# Substitutions in a minibinder against a Granulicella TPR repeat protein

The target was a tetratricopeptide TPR_1 repeat-containing protein from Granulicella, or possibly one domain of it: MRETVEALSKAGKHLEACELLEKLATLSPHNPLIWNDLGVQYEAAGEMDKALDALRRSHQADSTYPPALYNLGKFTLDRFIGFHKAGLAAKEEVQGMLIEAIDLLNANLDRDPDNADGHYQLALAYGLNQDERMALAHMTVALRLRQTFEAPSPWRIERAP

The starting design was this 90-residue minibinder: SKEEEFREAFRKFKKEVEEEGDDELKSLLLAFFINLGKIFGLIDREAIIDLAEEAGFGELDLEELADLLESDESSAHMRFFQLVLELARR

Predicted complex (target, then binder):
Amino acid sequence: MRETVEALSKAGKHLEACELLEKLATLSPHNPLIWNDLGVQYEAAGEMDKALDALRRSHQADSTYPPALYNLGKFTLDRFIGFHKAGLAAKEEVQGMLIEAIDLLNANLDRDPDNADGHYQLALAYGLNQDERMALAHMTVALRLRQTFEAPSPWRIERAP
Amino acid sequence: SKEEEFREAFRKFKKEVEEEGDDELKSLLLAFFINLGKIFGLIDREAIIDLAEEAGFGELDLEELADLLESDESSAHMRFFQLVLELARR
Repeated sequence: MRETVEALSKAGKHLEACELLEKLATLSPHNPLIWNDLGVQYEAAGEMDKALDALRRSHQADSTYPPALYNLGKFTLDRFIGFHKAGLAAKEEVQGMLIEAIDLLNANLDRDPDNADGHYQLALAYGLNQDERMALAHMTVALRLRQTFEAPSPWRIERAP
Repeated sequence: SKEEEFREAFRKFKKEVEEEGDDELKSLLLAFFINLGKIFGLIDREAIIDLAEEAGFGELDLEELADLLESDESSAHMRFFQLVLELARR
């Protein structure tokens, strides 16, 4: 029951929520929503590897499901940042994470263009990839979507490079 | 050190954006540069405050700005940018 998962999550019982969601996923393995929720609960429990695995299963179940595109993108970016802080970002597979995060966040925005958090995460990802113009463009959109502040006029007009 | 390199890069960037005629855009660019330094772990709280003051944000509560950037919540980071833009519009 989704309501039971929500109650466990509010109580901070994230691993108990995972146990229930795993049972639900066994019964409905094609449902991207269950796999996505499992990934979110694993992340809240500090189980990032399991979180990413569950989100990849959500993505495999429906490659256009917007919550999974966002969460997988965000968590992949968070993992890249962690590796970068640890001095491991030069590895090819770590740089691939940054590109993957950008692709996933763009795919989320193709389906959910008004996702302010998606624009913010994408701005961070582009900034980390040294694409300052794209980073600033998405930051401006995120701020506008968060409520009622006007983007600087030259910024909006210069949305390319 | 990586922090010293970041501070030098910030000052070079600040000089590059001085020719920007839009004060809101300039402020947003400088705020974003500081945010990236925090995200990469290149600057600590003291450096955030120093660079925010150098960026011209000194009329704001610099301790609050540092609190917002030190948060793990994207909403706090976006609040930091909102405060900077509100200042630039005054």

The site lay across target helices, with a largely nonpolar surface formed by I81, A123, L124, G127, L128, A135, L136, M139 and L143. It also included Y120, H84 and the charged D117, E132 and R146. The binder met it with helix 2 (L29, F32, N35, L36, I39, F40) and helix 5 (S74, H77, M78, F81).

Every structure here was predicted, and every binding outcome was inferred from those models rather than measured. Each mutant was compared with the parent sequence, meaning the best design up to that point.

## E24G

E24G was predicted to be deleterious and was dropped. Binder E24, in helix 2, made no consistent contact with the target, yet the mutant could not be placed reliably at the site. The contacts did not explain this, although glycine's flexibility may have destabilized the helix.

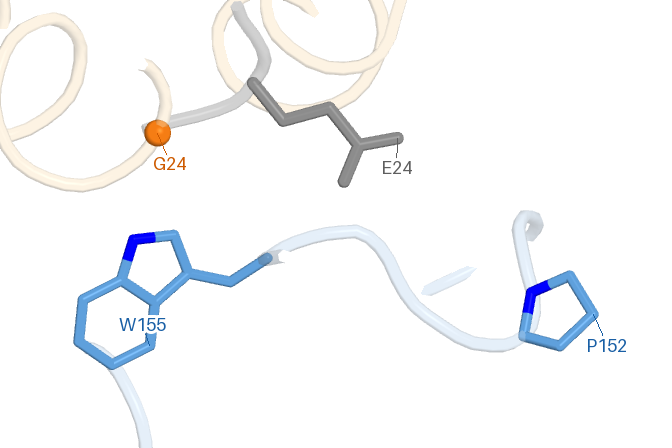
E24G near target P152 and W155, with the old side chain in gray, the new one in orange and target residues in blue. These views use one predicted model apiece and draw its polar contacts as dashes; the text goes by what most predictions agree on, which may be fewer bonds.

## L29K

L29K gave a far better predicted binder and became the parent sequence. The helix 2 leucine had rested against target L136. Lysine kept that contact and also reached target E132, while binder L28 settled against L136. Lysine probably suited the spot because its aliphatic stem can cover a leucine while its positive tip approaches an acid.

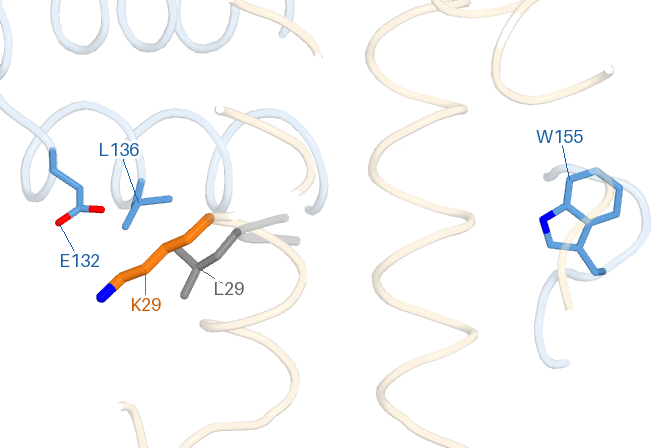
L29K with target E132, L136 and W155.

## K29Q

The K29Q mutant was a much poorer predicted binder, so K29 stayed. Where lysine had lain against target E132 and L136, glutamine left the model without a dependable binding mode. Glutamine is polar but shorter and uncharged, which suggested that polarity alone was not enough here.

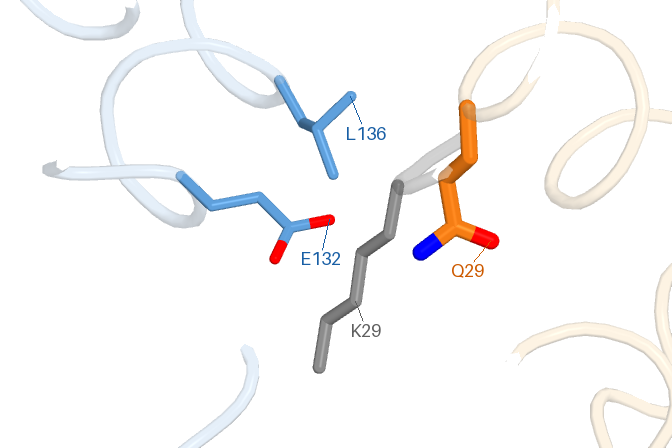
K29Q with target E132 and L136.

## G41Y

G41Y was predicted to be strongly deleterious and was not kept. Binder G41, in the loop after helix 2, had grazed target K85, and tyrosine found no stable partner. So small a loss hardly explained the result. The loop may have needed a backbone conformation that glycine adopts more easily, or lacked room for a ring.

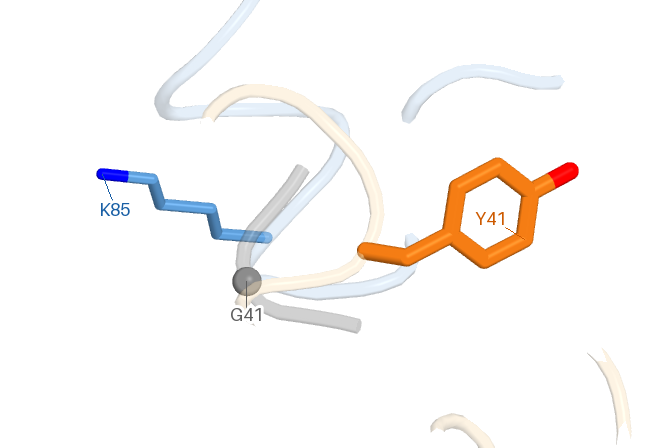
G41Y beside target K85.

## E73D

Predicted binding improved with E73D, which joined the parent sequence. Neither acid consistently touched the target from this loop position just before helix 5, but binder M78 gained a contact with target D117. Aspartate often caps the start of a helix, so an indirect effect on helix 5 was plausible, though unproven.

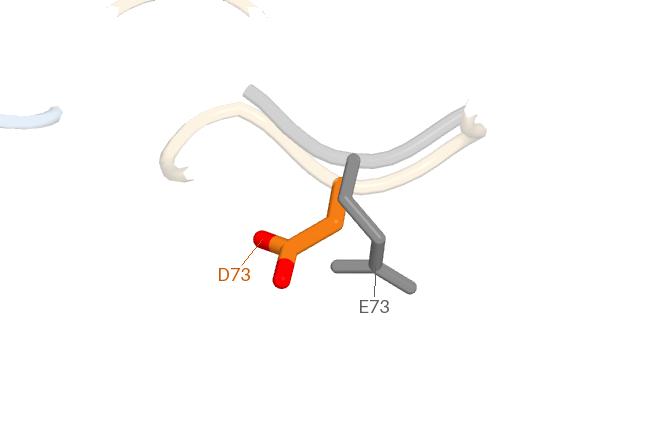
E73D, with no target residue close enough to be drawn.

## K29Y

K29Y produced a far poorer predicted binder, and lysine was again retained. Tyrosine still leaned on target L136 but lost E132, and binder L28 also came away from L136. Like leucine and glutamine, tyrosine carries no positive charge, supporting the inference that charge mattered at this position.

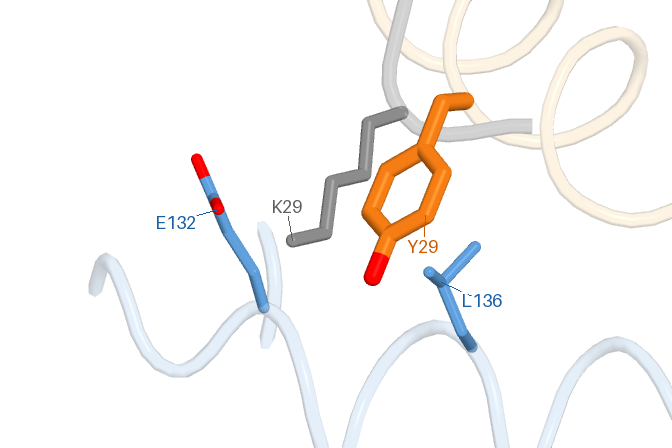
K29Y with target E132 and L136.

## F32L

The prediction for F32L was deleterious, leaving the parent sequence unchanged. Binder F32, in helix 2, had spread over target A123, L124, G127, A135 and M139. Leucine only brushed L124, A135, L136 and M139, although binder L36 gained contact with G127. The target's alanines and glycine probably left a shallow hollow that the broad ring filled more fully.

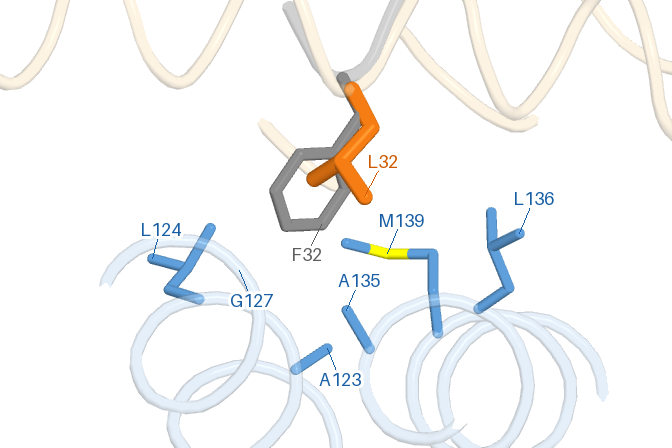
F32L among target A123, L124, G127, A135, L136 and M139.

## F32N

F32N also gave a poorer predicted binder and was discarded. The ring's extensive packing shrank to glancing contacts with target L124 and G127, and binder M78 lost its contact with target D117. A small polar amide was presumably a poor match for this nonpolar patch.

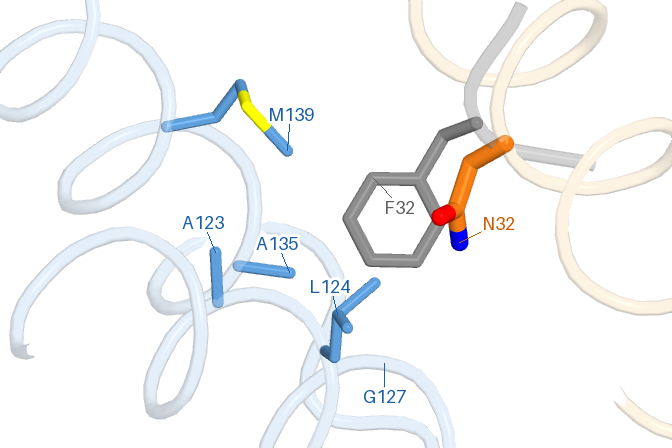
F32N among target A123, L124, G127, A135 and M139.

## F13K

F13K was predicted to be beneficial and was carried forward. From binder helix 1, phenylalanine had only skimmed target E132, whereas lysine formed a salt bridge with it. Binder F32 also extended its packing to target L136. As at position 29, the likely advantage was a positive charge near E132.

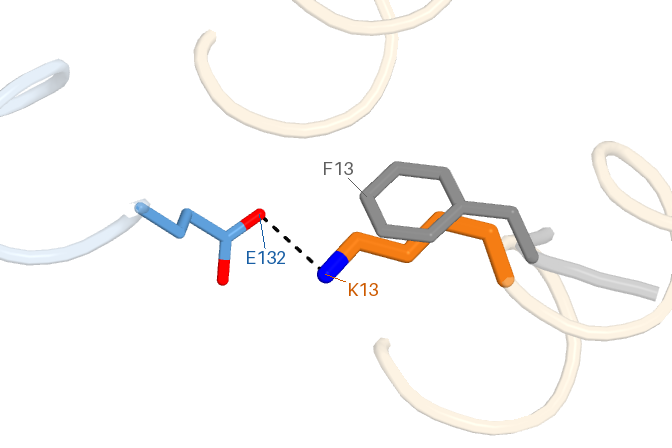
F13K beside target E132.

## F40L/S75E

The double mutant F40L/S75E was a better predicted binder, and both substitutions entered the parent sequence. In helix 2, L40 preserved the contacts that phenylalanine had made with target H84 and L128. In helix 5, S75 had scarcely reached target R146, while glutamate lay along it and formed a salt bridge. The new charge pair was an appealing explanation, but neither substitution was tested alone, so the gain could not be assigned to either.

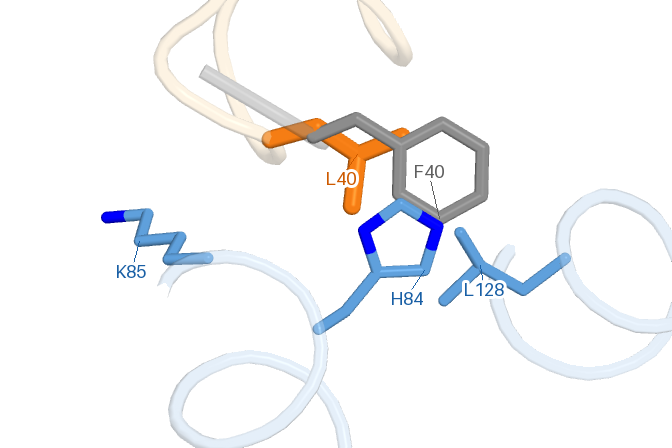
F40L with target H84, K85 and L128.

## M78L/R90W

Together, M78L/R90W were predicted to be neutral, and neither was kept. In binder helix 5, leucine retained methionine's contacts with target Y120, L143 and R146 but lost A142. At the binder's C terminus, R90 had no regular partner, and tryptophan made only marginal contact with target R159. Both effects may have been small, or they may have offset each other.

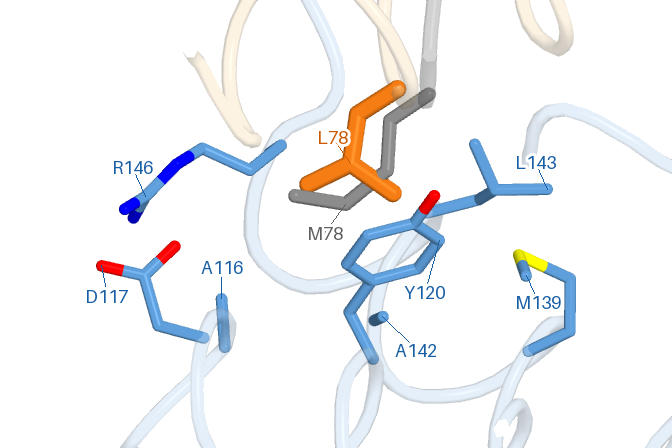
M78L with nearby target residues, including Y120, A142, L143 and R146.

## F32L in the F13K/F40L/S75E background

This time F32L was predicted to be roughly neutral, and F32 stayed. Phenylalanine had covered target A123, L124, G127, A135, L136 and M139, while leucine made just light contact with A135, L136 and M139. Packing thinned much as before, so the local contacts did not explain the different outcome. The substitutions acquired in between may have made the interface more tolerant.

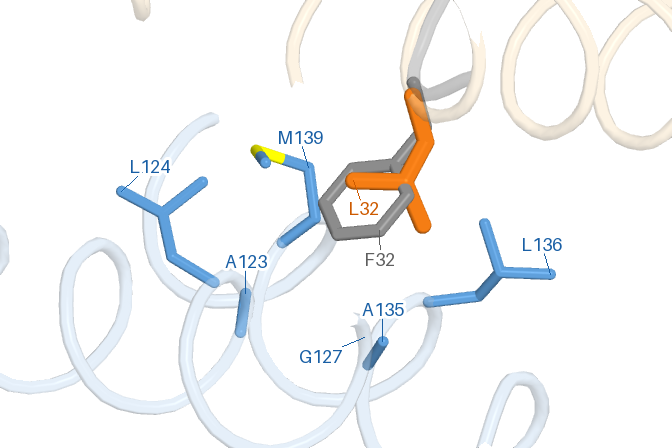
F32L with target A123, L124, G127, A135, L136 and M139.

## K29R

K29R left predicted binding about the same and was not adopted. Arginine kept lysine's contacts with target E132 and L136 and added a salt bridge to E132. That bridge brought no evident gain, suggesting that a long, positive side chain mattered more than the exact pairing geometry.

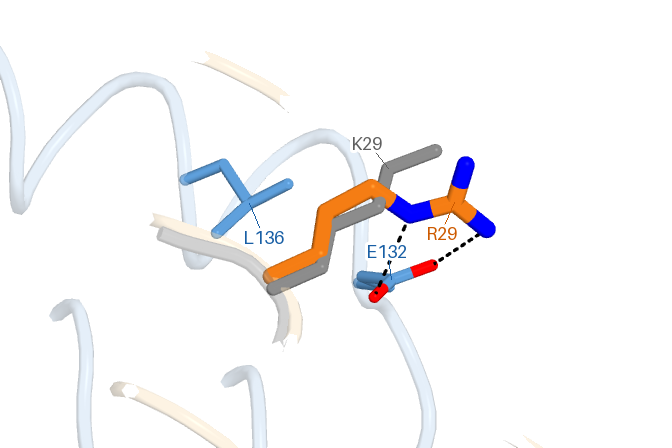
K29R with target E132 and L136.

## M78V

The M78V mutant was a comparable predicted binder, so the parent sequence kept methionine. Like leucine, valine held on to target Y120, L143 and R146 while giving up A142. Reaching A142 therefore seemed dispensable, and a shorter nonpolar side chain appeared sufficient.

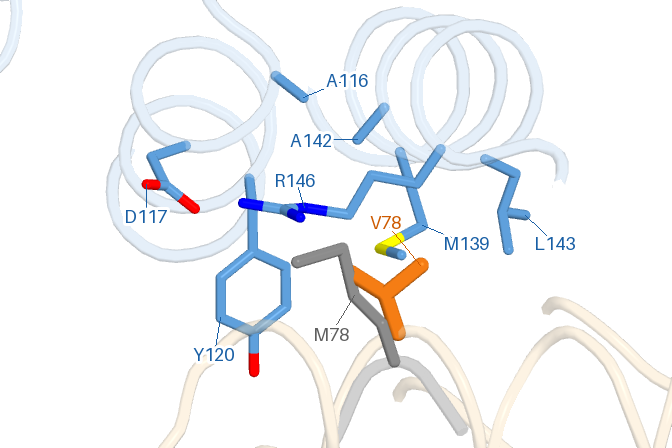
M78V with nearby target residues, including Y120, A142, L143 and R146.

## L25R

L25R was neutral in the prediction and was not carried forward. Both leucine and arginine only grazed target L136 from this helix 2 position. Arginine gained no contact with E132, which may be why the extra positive charge did not help.

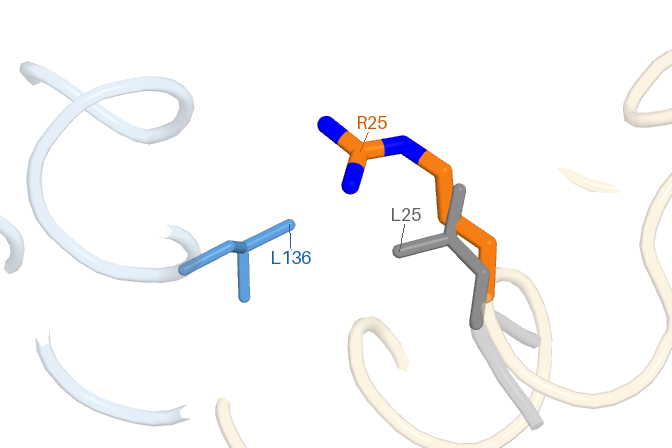
L25R beside target L136.

## The final design: F13K/L29K/F40L/E73D/S75E

The best design overall was a far better predicted binder than the start, with a confidently modelled interface. Its sequence was: SKEEEFREAFRKKKKEVEEEGDDELKSLKLAFFINLGKILGLIDREAIIDLAEEAGFGELDLEELADLLESDDSEAHMRFFQLVLELARR

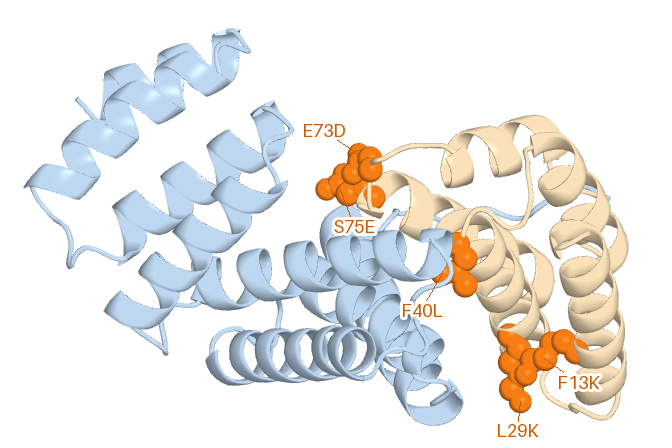
The whole final complex, with the target in pale blue, the binder in pale orange and side chains that differ from the start as orange spheres.

## What the predictions favored

The clearest preference was for positive charge within reach of target E132. Binder position 29 did best with lysine or arginine, each long enough to contact target L136 as well, and lysine at position 13 supplied a salt bridge. Binder E75 paired with target R146, although its predicted benefit was seen only together with L40.

The nonpolar surface was covered by binder L28, F32, L36, I39, L40, M78 and F81. Phenylalanine was the safest choice at 32, with leucine tolerated only in the later background, whereas 78 accepted smaller aliphatic side chains. Binder N35 and H77 hydrogen-bonded to target Y120, and S74 to target D117, but these positions were never varied. Away from the contact surface, aspartate was favored over glutamate at binder position 73.

The predictions argued against uncharged leucine, glutamine or tyrosine at binder position 29 and a small polar residue such as asparagine at 32. They also disfavored glycine at helical position 24 and tyrosine in place of loop G41, even though those positions had little or no contact with the target.